Redesigning a nanobody against a Polaribacter DUF4258 protein

The target is a DUF4258 domain-containing protein from Polaribacter. The nanobody's site on it is largely helical, bordered by strand and loop residues.

Target sequence: MLIKRIGYYLVGLSIGSVAVYFFWQKKDASFDYGMDARTLKTIRIRKRLFSEEAKIAMEKYNIDTLKISTILYTGDVDFGKGNPRQKPCAEYYVTGKKELENVNLIIKRCDSTATIEKVIVD

Starting nanobody: QVQLVESGGGLAQAGGSLRLSCAASGRISSNYNFAWFRQPPGKEREFVAAGSWSSGSTYYADSVKGRFTISRDNAKNTVYLQMNSLKPEDTAVYYCAAFPDYLTDEDDGEIYWGQGTQVTVSS

Predicted structure:
């Protein structure tokens, strides 16, 4: 039973290639995966609060919770801005995409809450 | 938990109209938003339109403003996309999506997607 060098190659190549291919293909049906997506999820699962400054900007620029939620589900985190390692609460700079690319959020993520501290509209 | 099923796709001529439907099965809370996305051939999925279930707020991608209208029927638990003045550039697989503004006990903080429906606009 052992011209199994062909079998070993086929099994190894097949499993590795097929598993990676199918996992990547199935993941393509959603938004970007990675550090941004995981960070945004930690913000989404927390109790959402809005600072008074954020509420004022939201009213002034007509940014409703629909747009905020869209950014939190589809946007990007700019890890070069904010203070992601700040304690006791991290601070993140989150940007919208495309139609919301001019909307930026400064978000303070604490243990049980995520506060939209600023809404910045370019 | 929540399943979304799109329908109403098909072939249209440039300048024509189609209406897509997205029926939600399972329990949908009033804290949800609904959206349409599309994936043109060989391109990434892109935003089309969104609406809030509770407030009725809507917004649209610039490329579809004035041509597409998102709407909902609360009694049927269904979201619609009325697509008018269709262009060949609107050719894509259209996906319905749902995501909450805040979590309840049954929410997991994930966005939910339908299976997609093909829209093809010929010139």
């Amino acid at each position: 039973m052992l011209i199994k060098r062909i079998g070993y190659y086929l099994v190894g190549l097949s499993i590795g290639s097929v598993a990676v291919y199918f996992f990547w293909q199935k993941k393509d049906a959603s938004f970007d995966y990675g550090m941004d997506a995981r960070t945004l999820k930690t913000i989404r699962i927390r109790k959402r609060l809005f600072s008074e400054e954020a509420k004022i900007a939201m009213e002034k620029y007509n940014i409703d919770t629909l747009k905020i939620s869209t950014i939190l589900y589809t946007g990007d985190v700019d890890f070069g801005k904010g203070n992601p390692r700040q304690k006791p609460c991290a601070e993140y700079y989150v940007t919208g995409k495309k139609e919301l690319e001019n909307v930026n959020l400064i978000i303070k993520r604490c243990d049980s809450t995520a506060t939209i501290e600023k809404v910045i509209v370019d | 938990q929540v399943q979304l099923v799109e329908s109403g796709g098909g072939l249209a001529q440039a300048g024509g109209s189609l209406r897509l439907s997205c029926a939600a099965s399972g329990r949908i809370s009033s804290n949800y938003n609904f959206a349409w996305f599309r994936q043109p051939p060989g391109k990434e999925r892109e935003f089309v339109a969104a609406g809030s279930w509770s407030s009725g707020s809507t917004y649209y991608a610039d490329s579809v403003k004035g041509r597409f209208t998102i709407s909902r029927d609360n009694a049927k638990n269904t979201v619609y996309l009325q697509m008018n003045s269709l262009k060949p550039e609107d050719t894509a697989v259209y996906y319905c999506a749902a995501f909450p503004d805040y979590l309840t006990d049954e929410d997991d903080g994930e966005i939910y997607w339908g299976q997609g429906t093909q829209v093809t606009v010929s010139s």

Numbering is sequential along each chain, not by an antibody scheme, and all replacements are in the binder. The structures are computed rather than measured, so read every change in binding as a prediction.

1. The first mutant is T58S+Y59M+F99L+G109H. Binder Thr58 grazes target Leu66, while Tyr59 and Phe99 cover target residues around Thr70, and Gly109's backbone hydrogen-bonds to target Arg44. When these replacements enter the starting design, predicted binding declines sharply. No reliable pose emerges, and no single replacement can be blamed.

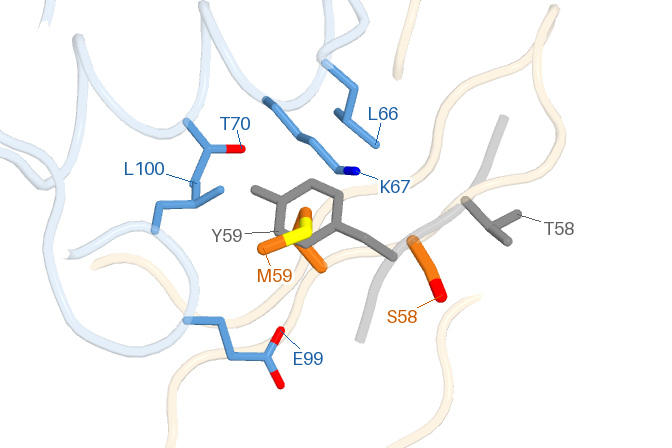
Y59M and T58S near target Leu66, Lys67 and Thr70, with old side chains gray, new ones orange and target residues blue. In every panel, a dashed line is a polar contact in that particular model; the discussion ignores those that don't recur across predictions.

2. N33H+F99Y alters Asn33, which rests on target Leu66, and Phe99, which lies against target Ser69, Thr70 and Tyr73. In the model, this mutant seems to bind less strongly than the starting design. Both positions keep their partners and Tyr99 adds a hydrogen bond to target Thr70, so the contacts leave the decline unexplained.

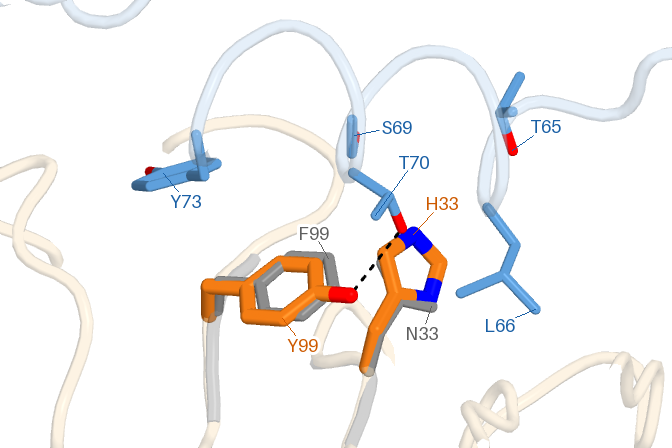
F99Y and N33H near target Leu66, Thr70 and Tyr73, with the old binder laid onto the new pose.

3. N33H now appears alone, at the CDR1 contact with target Leu66. Predicted verdict: an impaired binder. His33 still meets that leucine, but binder Asp101 stops packing against target Thr65. The larger ring may disturb its surroundings, which could also account for the previous result.

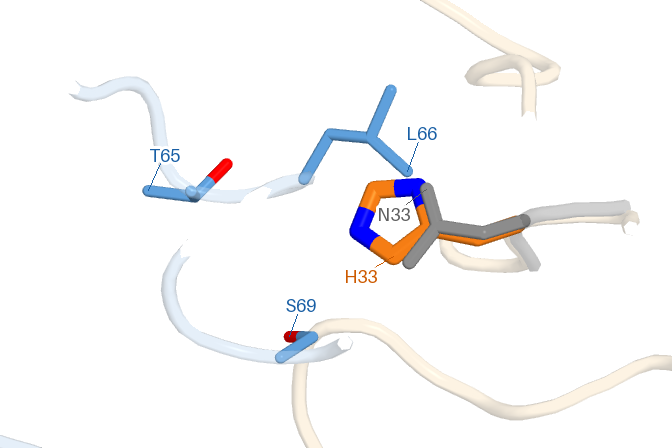
N33H beside target Thr65, Leu66 and Ser69.

4. N33H+L103P pairs that histidine with a replacement of Leu103, which touches target Ile45. The predicted effect is much weaker binding. Yet Pro103 reaches target Arg44 as well as Ile45, and binder Asp101, though again losing its packing on target Thr65, gains a salt bridge to target Arg48. These contacts do not explain so large a drop.

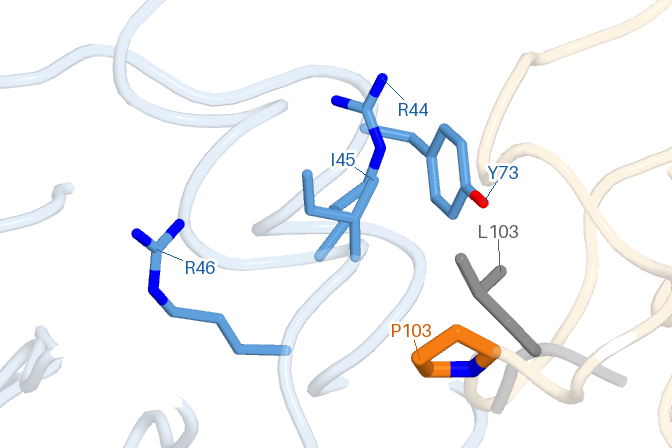
L103P beside target Arg44, Ile45 and Arg46.

5. In S57I+F99L+P100A+D101W, the original Ser57 hydrogen-bonds to target Asp64, Phe99 and Pro100 meet target Tyr73, and Asp101 hydrogen-bonds to target Arg48, Thr65 and Ser69. Versus the starting design, the mutant is predicted to bind far worse. It has no dependable pose. Tryptophan probably fits poorly in the aspartate's polar network, though its effect is not isolated.

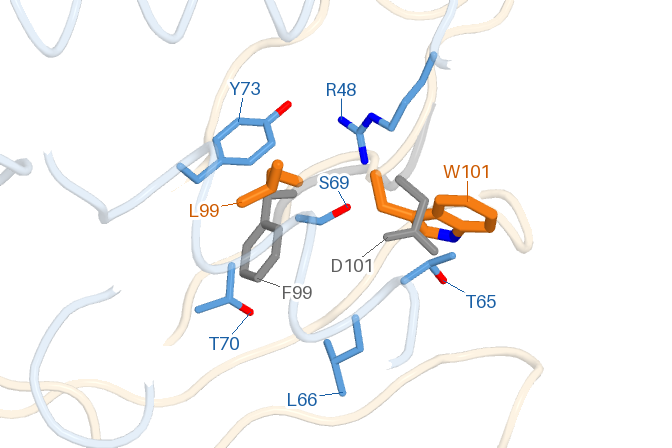
D101W and F99L laid onto the earlier pose, near target Arg48, Thr65, Ser69 and Tyr73.

6. A50H+G51F+P100Y+E110Q changes Ala50 and Gly51 beside target Leu66, Pro100 against target Tyr73, and Glu110, which forms a salt bridge with target Lys41. With these replacements, computed binding declines steeply. The model cannot place the binder convincingly; crowding by the new rings and loss of the charge are both plausible causes.

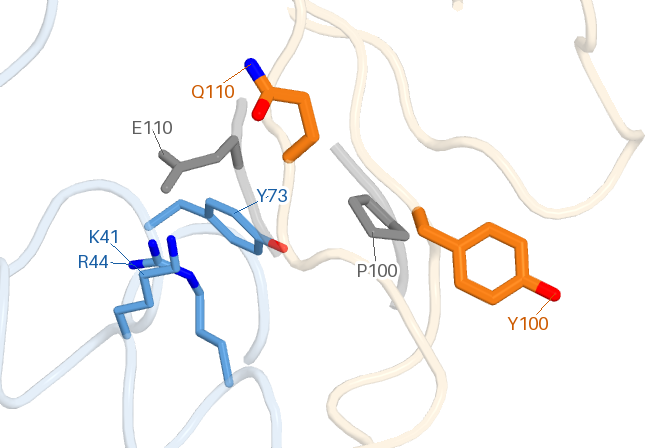
E110Q and P100Y laid onto the earlier pose, near target Lys41, Arg44 and Tyr73.

7. A50R+S57K+F99L+G109L replaces residues that touch target Leu66, Asp64, Tyr73 and Arg44, respectively. This mutant is expected to bind far less strongly than the starting design. Without a trustworthy pose, one can only suspect excess bulk at small positions or the missing ring at binder position 99.

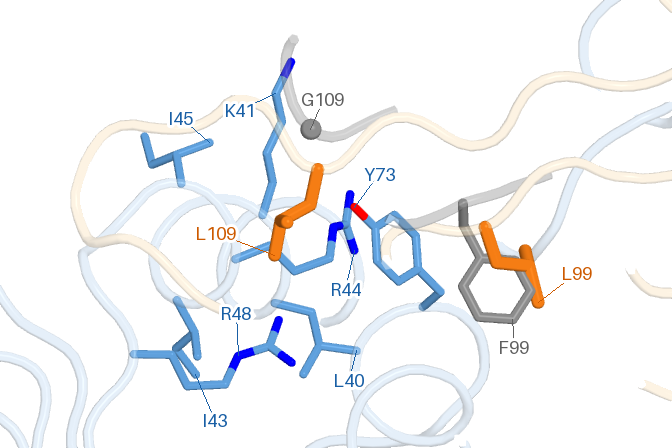
F99L and G109L laid onto the earlier pose, near target Arg44, Ile45 and Tyr73.

8. S57N+L103P changes the serine bonded to target Asp64 and the leucine against target Ile45. Predicted verdict: an equivalent binder, which is not kept. Asn57 preserves the hydrogen bond and Pro103 meets target Ile45 and Arg46, while binder Glu110 loses its packing against target Lys41. Small gains and losses may cancel.

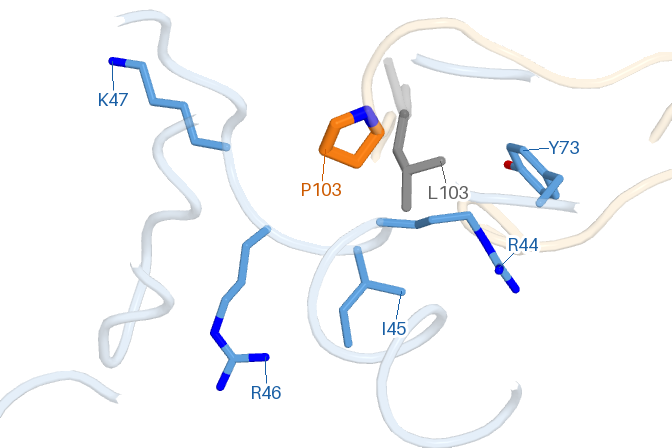
L103P near target Ile45, Arg46 and Lys47.

9. F99L+D108Y replaces the ring lying on target Ser69, Thr70 and Tyr73, and an aspartate that only brushes target Lys41 and Ile45. The computed effect is that binding gets much weaker. No credible pose is found. Every mutant containing F99L has fared this way, which casts suspicion on the leucine without isolating it.

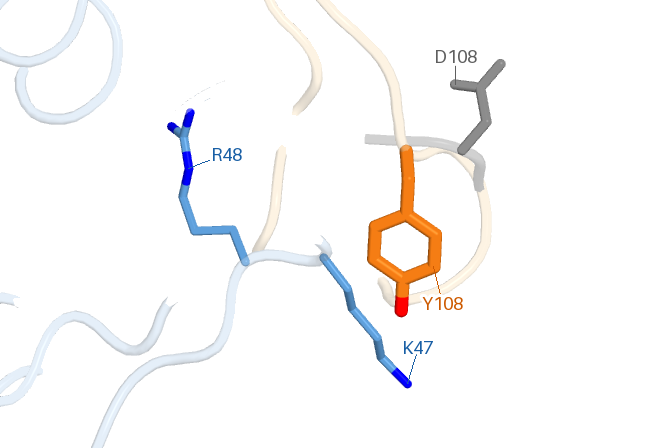
D108Y with target Lys47 and Arg48.

10. T58E puts a charge where threonine skims target Leu66. Versus the starting design, still the best so far, it is predicted to bind equally well and is not kept. Glu58 stays just as peripheral, probably explaining why the charge is tolerated.

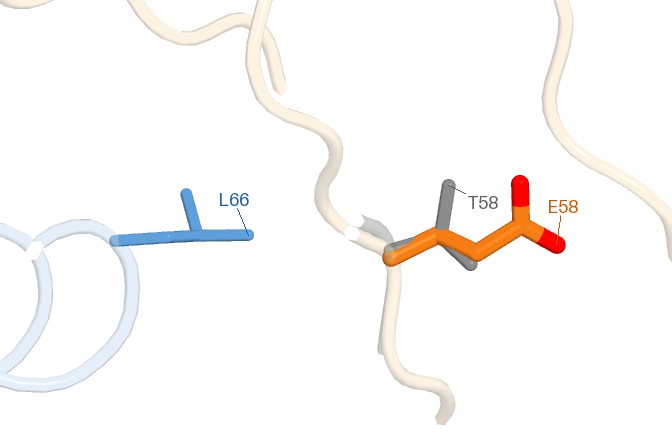
T58E beside target Leu66.

11. In S57N+F99Y+Y102Q+I111M, the original Ser57 bonds to target Asp64, Phe99 and Ile111 touch target Tyr73, and Tyr102 has no lasting partner. When these replacements are introduced, predicted binding improves, making this the best design so far. Asn57 keeps its bond, Tyr99 hydrogen-bonds to target Thr70, Gln102 lies against target Arg48, and Met111 spans target Tyr73 and Thr74. The added hydroxyl and the flexible side chains may suit this partly polar surface, but the credit belongs to the set.

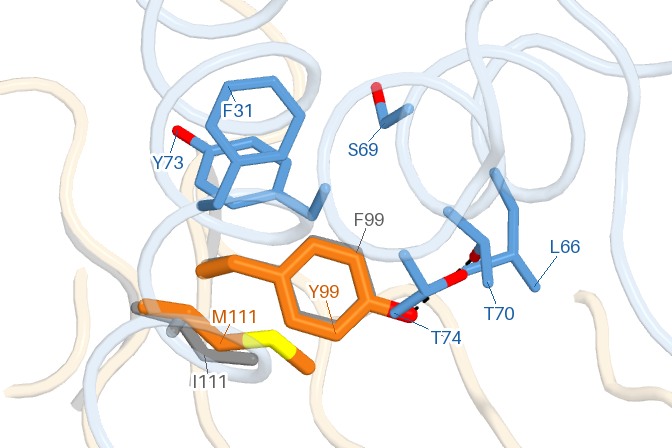
F99Y and I111M near target Ser69, Thr70, Tyr73 and Thr74.

12. N57S+T58P+Y59W+P100S is made on that new design. Binder Asn57 bonds to target Asp64, Thr58 grazes target Leu66, Tyr59 covers target Leu66, Lys67 and Leu100, and Pro100 meets target Tyr73. The modeled mutant seems to bind less strongly than the best design so far. The pose shifts, and although Trp59 finds broad contact, Ser57 loses the hydrogen bond and Ser100 hardly reaches the target. Adding one proline and removing another may reshape both loops.

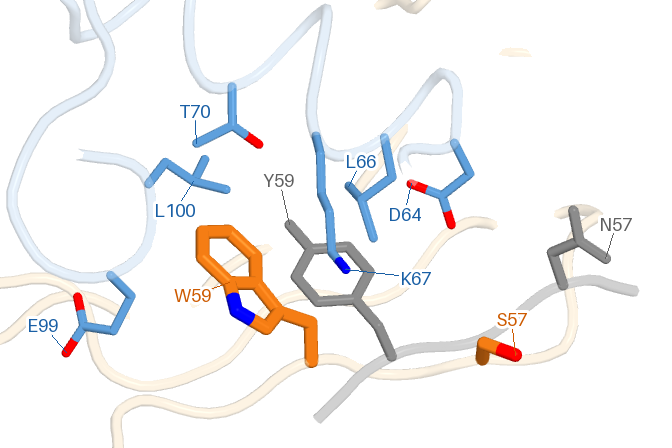
Y59W and N57S near target Asp64, Lys67, Glu99 and Leu100.

13. Y99I replaces only the tyrosine that lies along target Ser69, Thr70 and Tyr73 and bonds to the threonine. Predicted verdict: a severely impaired binder. No reliable pose remains. Together with the leucine mutants, this suggests that a branched aliphatic side chain cannot stand in for a flat ring against this helix.

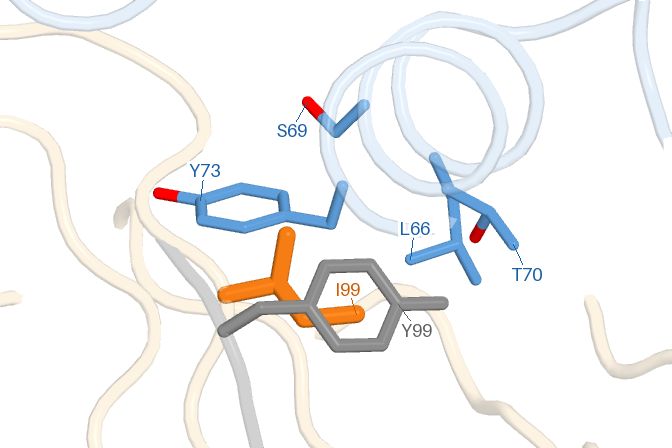
Y99I near target Ser69, Thr70 and Tyr73.

14. L103P is made alone, where leucine now touches target Arg44 and Ile45. The predicted effect is stronger binding, and the replacement is carried forward. Pro103 contacts target Ile45, Arg46 and Arg48, and binder Asn33 gains a hydrogen bond to target Ser69. Proline may hold CDR3 in a suitable shape. Since mutants 4 and 8 contain it without benefit, its value appears to depend on the surrounding sequence.

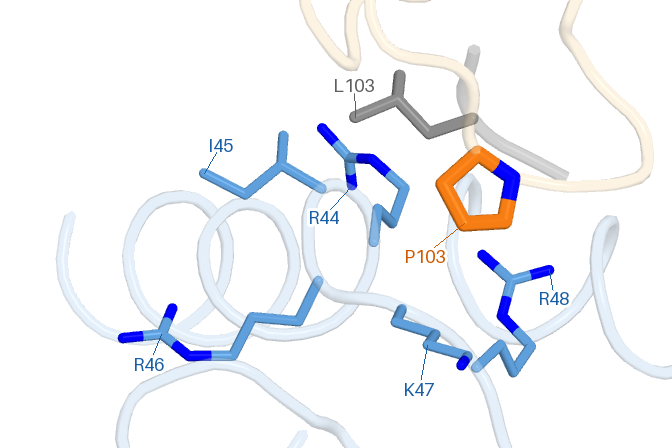
L103P among target Ile45, Arg46 and Arg48.

15. Y99N+P100I+P103D+G109Y alters Tyr99 and Pro100 against target Tyr73, Pro103 against target Ile45, and Gly109, bonded through its backbone to target Arg44. Versus the best design so far, it is predicted to bind far worse. The model settles on no convincing pose. Losing the ring at binder position 99 could be enough, though the other replacements may contribute.

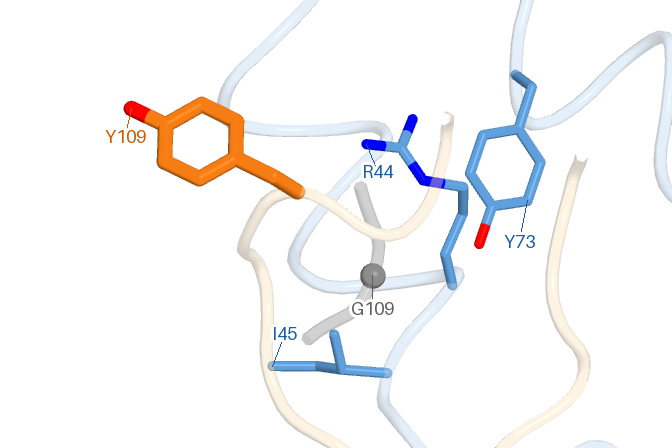
G109Y laid onto the earlier pose, near target Arg44, Ile45 and Tyr73.

16. E110D+Y112A shortens the acid paired with target Lys41 and trims a tyrosine that has no persistent target contact. With both introduced, computed binding improves, and this becomes the best design so far. Asp110 keeps the salt bridge, while binder Gln102 gains packing and a hydrogen bond to the backbone at target Arg48. Some contacts disappear, including binder Asn33's bond to target Ser69. CDR3 may settle differently, but neither replacement can be credited alone.

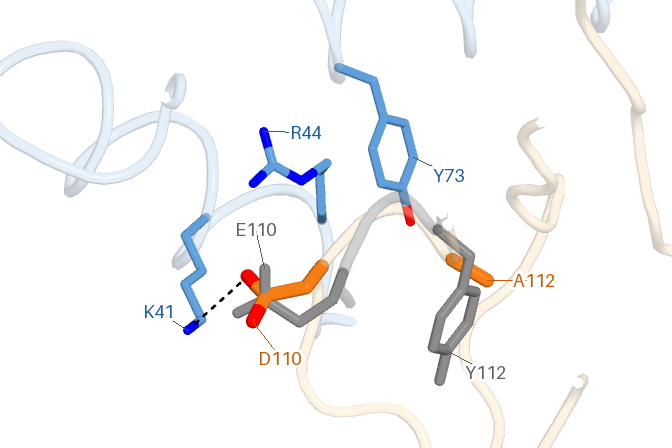
E110D and Y112A with target Lys41, Arg44 and Tyr73.

17. G51S+Y59N changes Gly51, at the fringe of target Leu66, and Tyr59, now resting on target Glu99 and Leu100. The expected effect is neither stronger nor weaker binding, so the pair is not kept. Asn59 hydrogen-bonds to target Glu99, and binder Phe47 gains contact with target Thr70 and Glu99, perhaps making up for the lost ring.

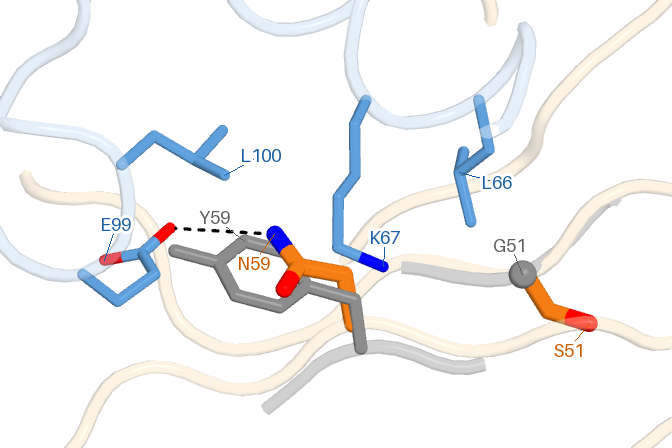
Y59N and G51S near target Leu66, Glu99 and Leu100.

The best design overall is mutant 16, which carries S57N+F99Y+Y102Q+L103P+E110D+I111M+Y112A. It is predicted to bind far better than the start, and its interface is modeled with confidence.

Final nanobody: QVQLVESGGGLAQAGGSLRLSCAASGRISSNYNFAWFRQPPGKEREFVAAGSWSSGNTYYADSVKGRFTISRDNAKNTVYLQMNSLKPEDTAVYYCAAYPDQPTDEDDGDMAWGQGTQVTVSS

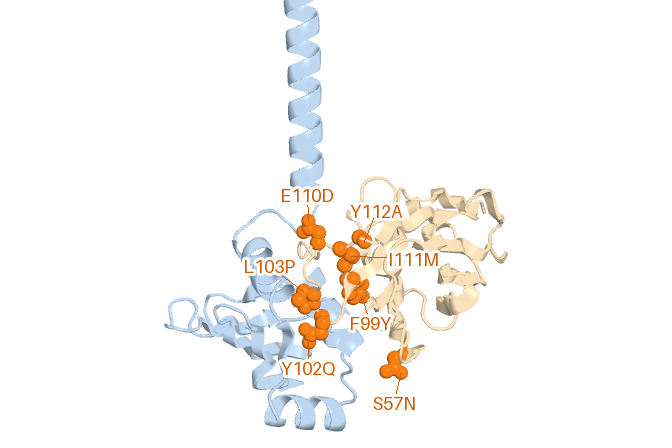
The final complex, with the target pale blue, the binder pale orange and side chains that differ from the start as orange spheres.

The predictions favor an interface carried mainly by CDR3. The clearest preference is an aromatic ring at binder position 99, lying against target Ser69, Thr70 and Tyr73, where tyrosine also offers a hydrogen bond. Nearby, binder Asp101 supplies a small polar group for target Thr65 and Ser69, Gln102 engages target Arg48, and Met111 gives target Tyr73 a hydrophobic partner. In this setting, proline is favored at binder position 103, against target Ile45 and Arg46. The best design also keeps Gly109 at target Arg44, an acid at 110 for target Lys41 and a small hydrogen-bond donor at 57 for target Asp64, although none of these is tested alone.

Binder position 58 tolerates glutamate, and 59 accepts asparagine alongside G51S. The predictions argue against histidine at 33, non-aromatic side chains at 99, and combinations that load bulky residues into the compact positions 50, 51, 101 and 109.